Student: The target is a SnoaL-like domain-containing protein from Mycobacteriaceae: MATNKELALAWFQALVSGDADTVASGVADEFRYFLTGTMPASGWWDKQGFFDSAKMFAGVLAGPITMRVGDVTAEGDRVWIEAESEAPLSSGGTYLNTYVMALRLRDGKIAEMKEFSDTLHVFEAIDAPETRGPRKPRESPLTTVTASIQGPTAGPGMS

The starting design is a 65-residue minibinder: SIMIFFLFANLKKNLRILKDDDDDPESKELVEEFRRMMRSGKGNPQAFMDLMKRVEAQAEKKEKR

Folding the sequences together gives this model.
């Protein structure tokens, strides 16, 4: 029997890699998503809103998103995942964000995902001039990388 | 894949398409609605998503012409 930690990580890997069927079947009926901060998109998203937003991806990346997973901690029905994402942008810059994803499971399904991330970086991406140059690399917050997941837009291999 | 990155990058692309048409009142109103939303300092996912859909639809009309 899979633990809540194992279920959450498998679901998170499906989410990052674009396995839409696994993502959709892996959430509870009352699934909701929280985006931290005070951006226009910040706050609670219901299940339909979350999945509707996923359909709006359109050619903005110049290559695959890479998600590096750090420490993962679980207690009861809760799982916390430290992570870092990196993706090249079609506009010429790099998206490089850091996360704690706080998940709650119910009956083996994801009932809730909260995203805590660098909202300044996101906000600057929507407000930046189209020609803004690449940002300087920053130190990674991850003590140990325990997994690396490629997104779906330009994976290095075909299966 | 963090949803917010994709949403904002897509929104920026579509808003640029709308801004390039100076003579379209509908496009101008959508851009102004987004600016008001940014100035409010409050998150409202439903309102944000509704605006995103309308902006995308208008941008697609312009690319078909």

What does the site look like?

Tutor: It is largely hydrophobic, including target P40, W45, M56, V60, L61, Y95, F123 and I126, with acidic D52 alongside. The binder's first helix supplies most contacts, supported by the second and third. All structures and outcomes here are computed, not measured. Each trial is compared with the reference, the best design so far.

Student: The first trial is K12F-type aromatic substitution plus two smaller side chains: K12->F/F48->V/K53->N. Binder K12 grazes target I126 and A128, F48 rests on P40, A41 and W45, and K53 pairs with D52. Is the variant a tighter or looser binder?

Tutor: Looser, by prediction. No reliable pose emerges, so the cause is uncertain, though shrinking F48 and removing the salt bridge are plausible costs.

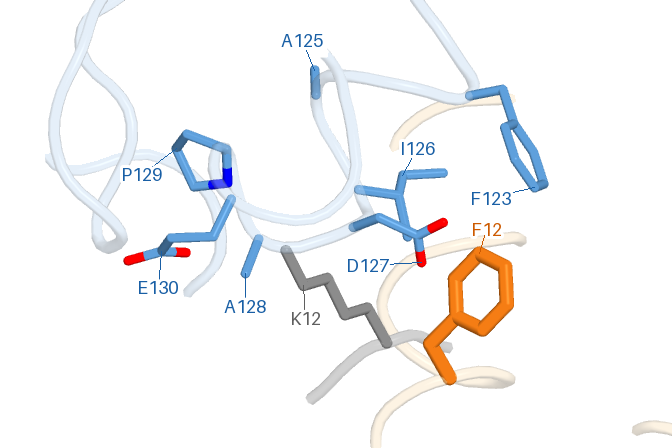
K12->F near target I126 and A128, with old side chain gray, new orange and target residues blue. Here and below, any dashes link polar atoms that lie close in one sampled model; the discussion ignores those that don't recur across predictions.

Student: In helix 2, M38 touches target P40 and F123; in helix 3, M49 meets target W45, D52, S53 and M56. Is M38->F/M49->L bad news for binding?

Tutor: No, the prediction is neutral, so the reference stays. F38 keeps the same partners, while L49 lies against target W45, G49 and S53.

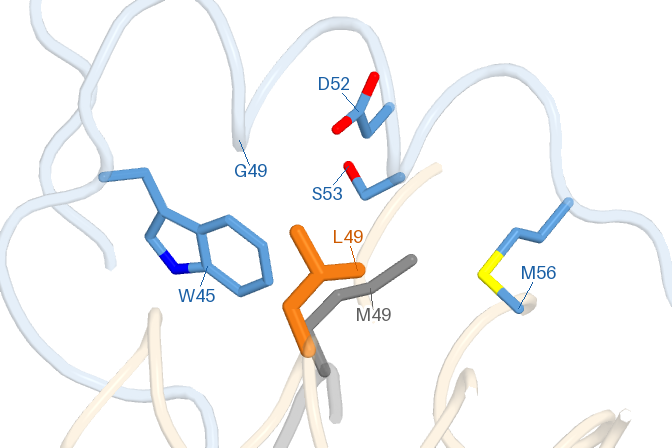
M49->L beside target W45, G49 and S53.

Student: M38->L/M49->L replaces those same methionines. Should I worry about binding?

Tutor: No, it is predicted to improve, and this becomes the reference. Both positions have the same partners as in the previous trial. Only residue 38 differs, so leucine probably fits target P40 and F123 better than a rigid ring does.

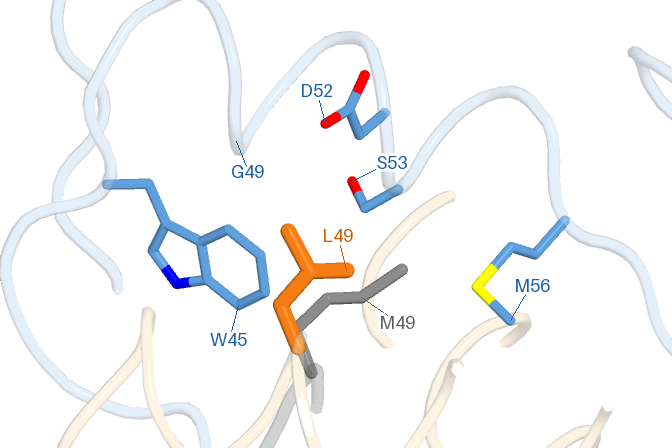
M49->L among target W45, D52, S53 and M56.

Student: In helix 1, F5 contacts target L89, Y95 and A125, while L38 sits on P40 and F123. Is F5->A/L38->M stronger or weaker?

Tutor: Neither; predicted binding is about equal, and neither mutation is kept. M38 retains both partners, but A5 reaches only target Y95. The contacts don't explain that tolerance.

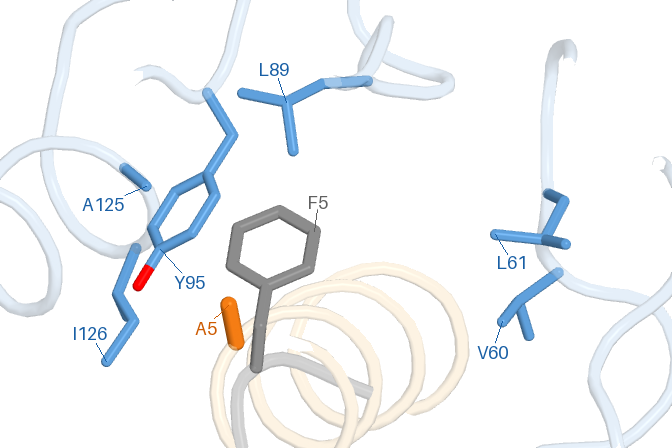
F5->A near target L89, Y95 and A125.

Student: L38->A/F48->L changes two residues on target P40, with L38 also touching F123, and F48 touching A41 and W45. Tighter or looser?

Tutor: Looser in the model. A38 only brushes P40, and both L48 and L49 lose target W45. The smaller side chains probably leave this hydrophobic patch underfilled.

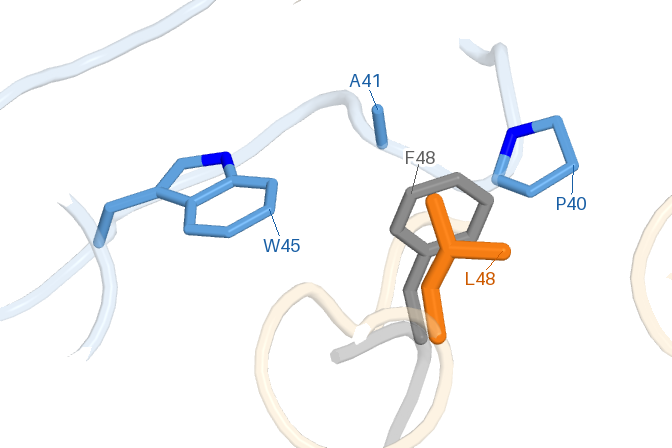
F48->L beside target P40, A41 and W45.

Student: Binder F6 lies against target L61 and I65, and binder M52 against target M56. Is F6->V/M52->V bad news?

Tutor: No, good news: predicted binding rises, and both mutations carry forward. V6 meets target V60, V52 scarcely reaches M56, and binder S1 gains a backbone hydrogen bond to target Y95. Less bulk may let helix 1 settle better, though neither mutation is isolated.

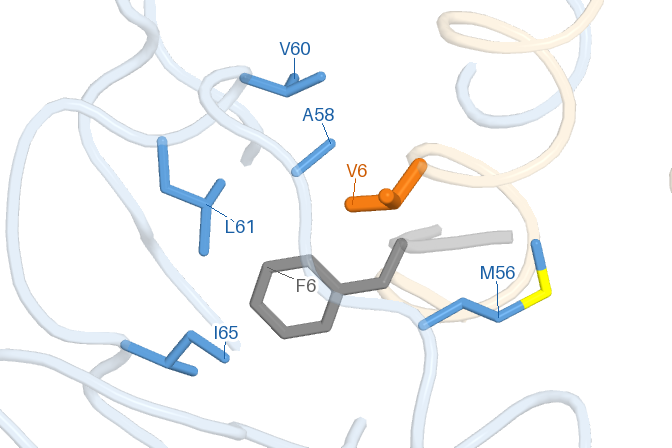
F6->V near target V60, L61 and I65.

Student: Binder L7 touches target M56, and F8 nestles among target M39, P40, A41, V122, F123, A125 and I126. Should I fear L7->R/F8->Y?

Tutor: Yes, binding is predicted to worsen greatly. R7 and Y8 hydrogen-bond to the backbones of target S53 and A41, respectively, but binder positions 4, 5 and 8 lose target V122. Burying polar groups probably costs more than those bonds repay.

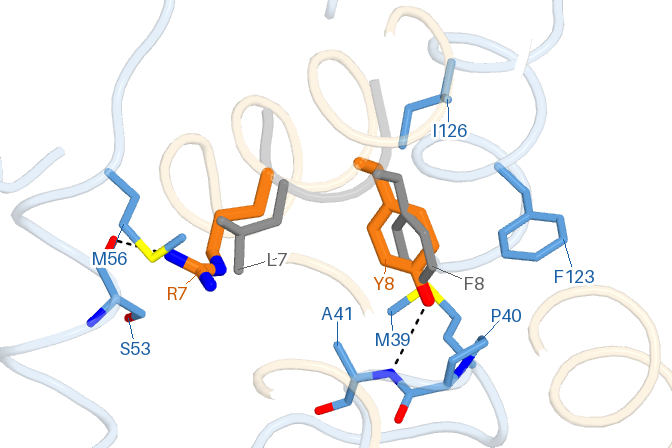
L7->R/F8->Y near target A41, S53, M56 and F123.

Student: Take F8->Y/K42->F/L49->F. F8 occupies that same pocket, loop residue K42 skims target T38, M39 and P40, and L49 touches target W45 and G49. Stronger or weaker?

Tutor: Weaker, as modelled. F42 adds little, although F49 spreads across target W45, D52, S53 and M56. Y8 again bonds to A41 and loses V122 and A125, suggesting that its hydroxyl suits the pocket poorly.

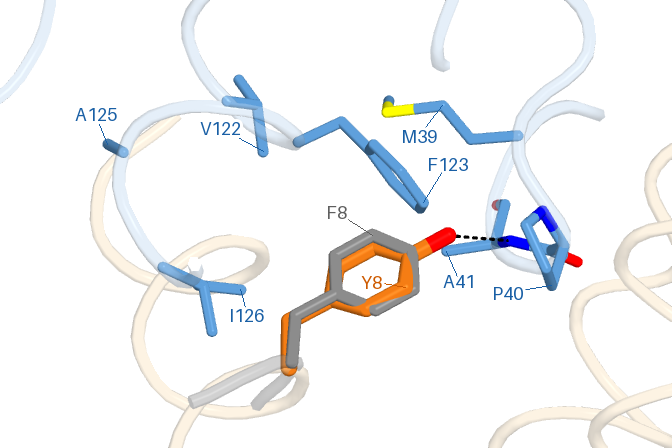
F8->Y among target A41, V122 and A125.

Student: Binder I4 contacts target L35, W45 and V122, while binder E56 grazes target M56. Does I4->Y/E56->R bind more tightly or loosely?

Tutor: Far more loosely, by prediction. Y4 trades W45 for target M39 and A41, binder I2 loses target L61, and R56 stays peripheral. The bulky ring may displace the start of helix 1.

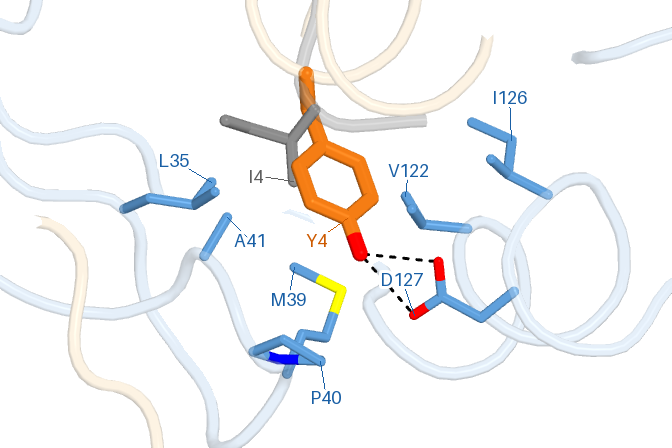
I4->Y near target L35, M39, A41 and V122.

Student: Binder I2 touches target L61, I65, Y95 and S159, with a backbone hydrogen bond to Y95, and F34 leans on target I126. Is I2->V/F34->Y bad news?

Tutor: No, it's neutral in the model, and the reference stands. V2 loses L61 and that bond, while Y34 merely brushes target D127. New contacts from binder L7 to target W45 and S53 may compensate.

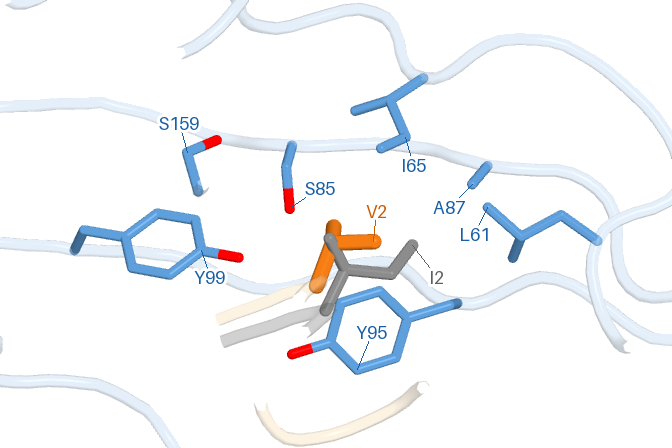
I2->V beside target L61, I65 and Y95.

Student: In I2->V/F8->M/L15->I, I2 and F8 start with the contacts described, and L15 has no steady partner. Might this wreck binding?

Tutor: No, it is predicted to enhance it, and all three mutations join the reference. V2 keeps the Y95 bond, M8 touches target M39, F123 and I126, and I15 remains unengaged. Binder K12 gains a hydrogen bond to target I126's backbone. Flexible, nonpolar methionine may ease the fit, but it cannot be credited alone.

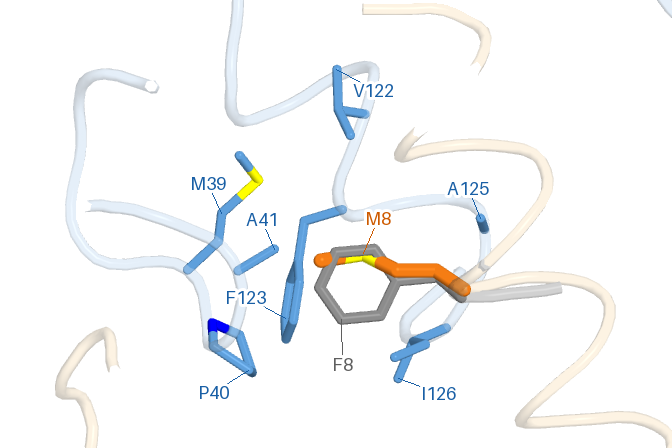
F8->M among target M39, F123 and I126.

Student: Besides that K12 bond, binder V6 now touches target F57, V60 and L61. Is V6->M/K12->L stronger or weaker?

Tutor: Much weaker, as computed. M6 keeps only F57, and L12 touches I126 without the hydrogen bond. Both losses could matter, and a new salt bridge from binder R16 to target D127 doesn't rescue the variant.

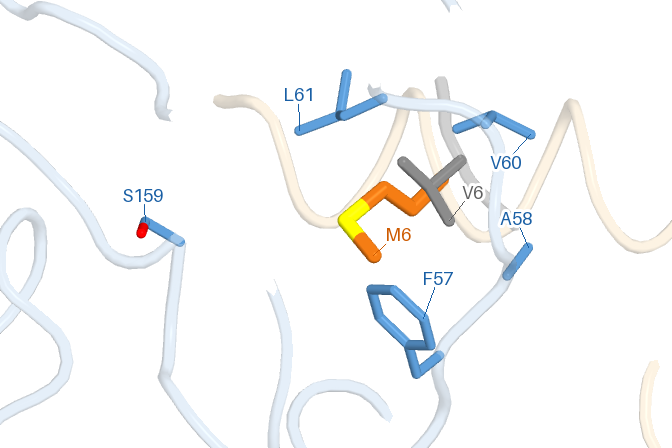
V6->M near target F57, V60 and L61.

Student: Binder F5 now spans target V60, L89, Y95, V122 and A125, while loop residue G43 skims target M39, P40 and S42. Is F5->A/G43->P tighter or looser?

Tutor: Far looser in the prediction. A5 touches target Y95, V122 and I126, and P43 meets T38, M39 and S42. Proline may strain the loop, and the F5 ring may matter more here than in the earlier reference.

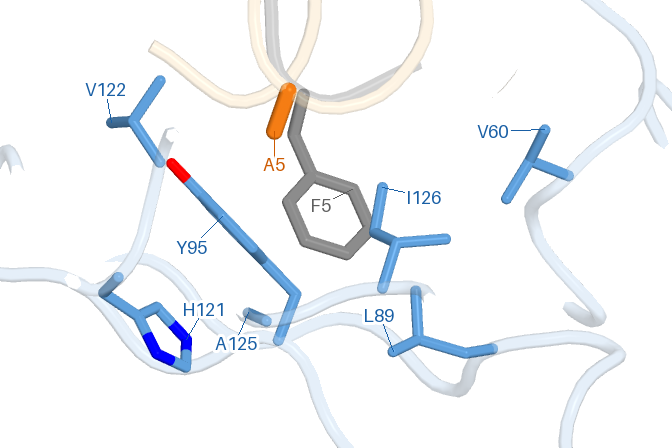
F5->A beside target V60, L89 and Y95.

Student: F5->A/K42->E removes the same ring and changes K42, which now lacks steady contact. Bad news?

Tutor: Yes, predicted binding suffers. A5 retains only target Y95 and V122, and E42 remains unengaged. This points toward lost ring packing, with proline perhaps adding to the previous penalty, though the charge reversal could contribute.

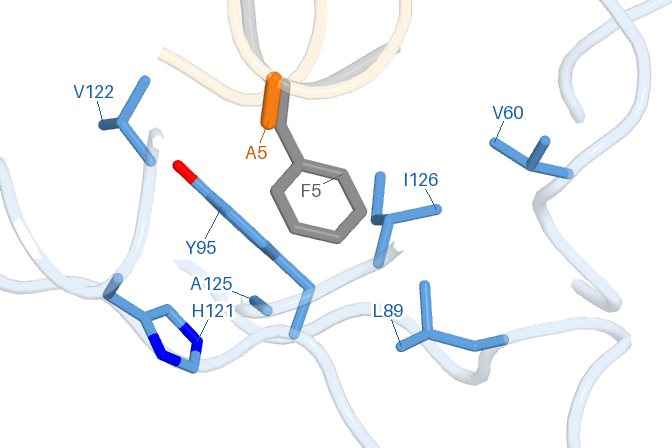
F5->A near target Y95, V122 and A125.

Student: Binder N10 hydrogen-bonds to target A58's backbone, K53 pairs with target D52 and touches M56, and F5 sits as before. Should F5->L/N10->F/K53->Q worry me?

Tutor: Yes, binding is predicted to fall sharply. L5 contacts target Y95, A125 and I126, F10 meets F57, and Q53 keeps only M56. The new packing probably cannot replace the ring and the polar links.

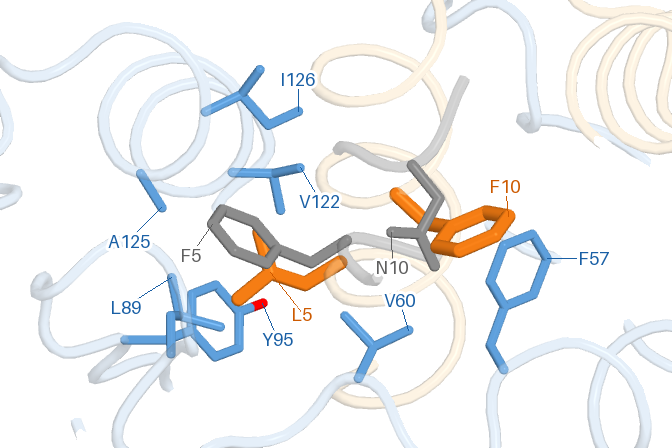
F5->L/N10->F near target F57, V60 and Y95.

Student: Binder F34 rests on target I126, and F48 on target P40, A41 and W45. Is F34->I/F48->W stronger or weaker?

Tutor: Much weaker, by prediction. I34 loses steady contact and binder K12 loses its bond to I126, while W48 keeps the same partners. Weakened support around I126 is a likely cause, though tryptophan could also crowd its site.

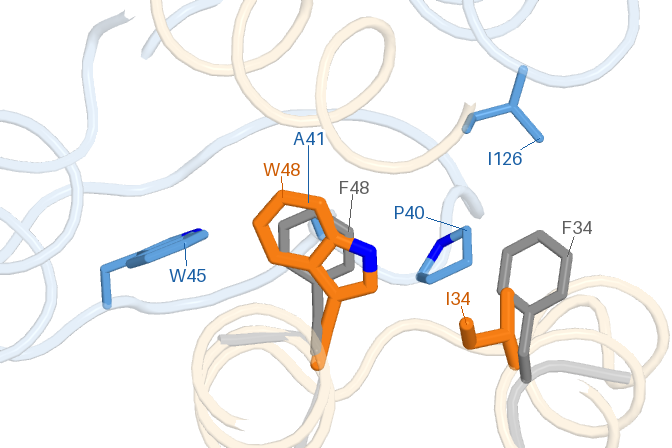
F34->I/F48->W near target P40, A41, W45 and I126.

Student: Which design is best overall?

Tutor: The one carrying I2->V/F6->V/F8->M/L15->I/M38->L/M49->L/M52->V. It has a confidently modelled interface and is predicted to bind far better than the start: SVMIFVLMANLKKNIRILKDDDDDPESKELVEEFRRMLRSGKGNPQAFLDLVKRVEAQAEKKEKR

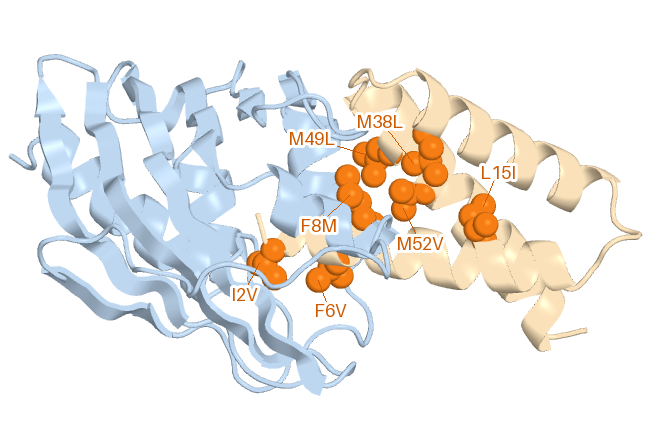
The final complex, target pale blue and binder pale orange, with changed side chains as orange spheres.

Student: So what does this target want from a binder?

Tutor: The predictions favor a nonpolar face on helix 1: compact V2 and V6 by target L61, aliphatic I4 by L35, aromatic F5 by L89 and Y95, and flexible M8 by F123. From the other helices, they favor phenylalanine at 34 against target I126, leucine at 38 against F123, and F48 and L49 against W45.

They also favor keeping polar links from binder N10 and K12 to the backbones of target A58 and I126, and from binder K53 to target D52. They disfavor variants with tyrosine at 4 or 8, arginine at 7, proline at 43, or a resized residue 48. Since mutations come in groups, most of these individual preferences remain inferences.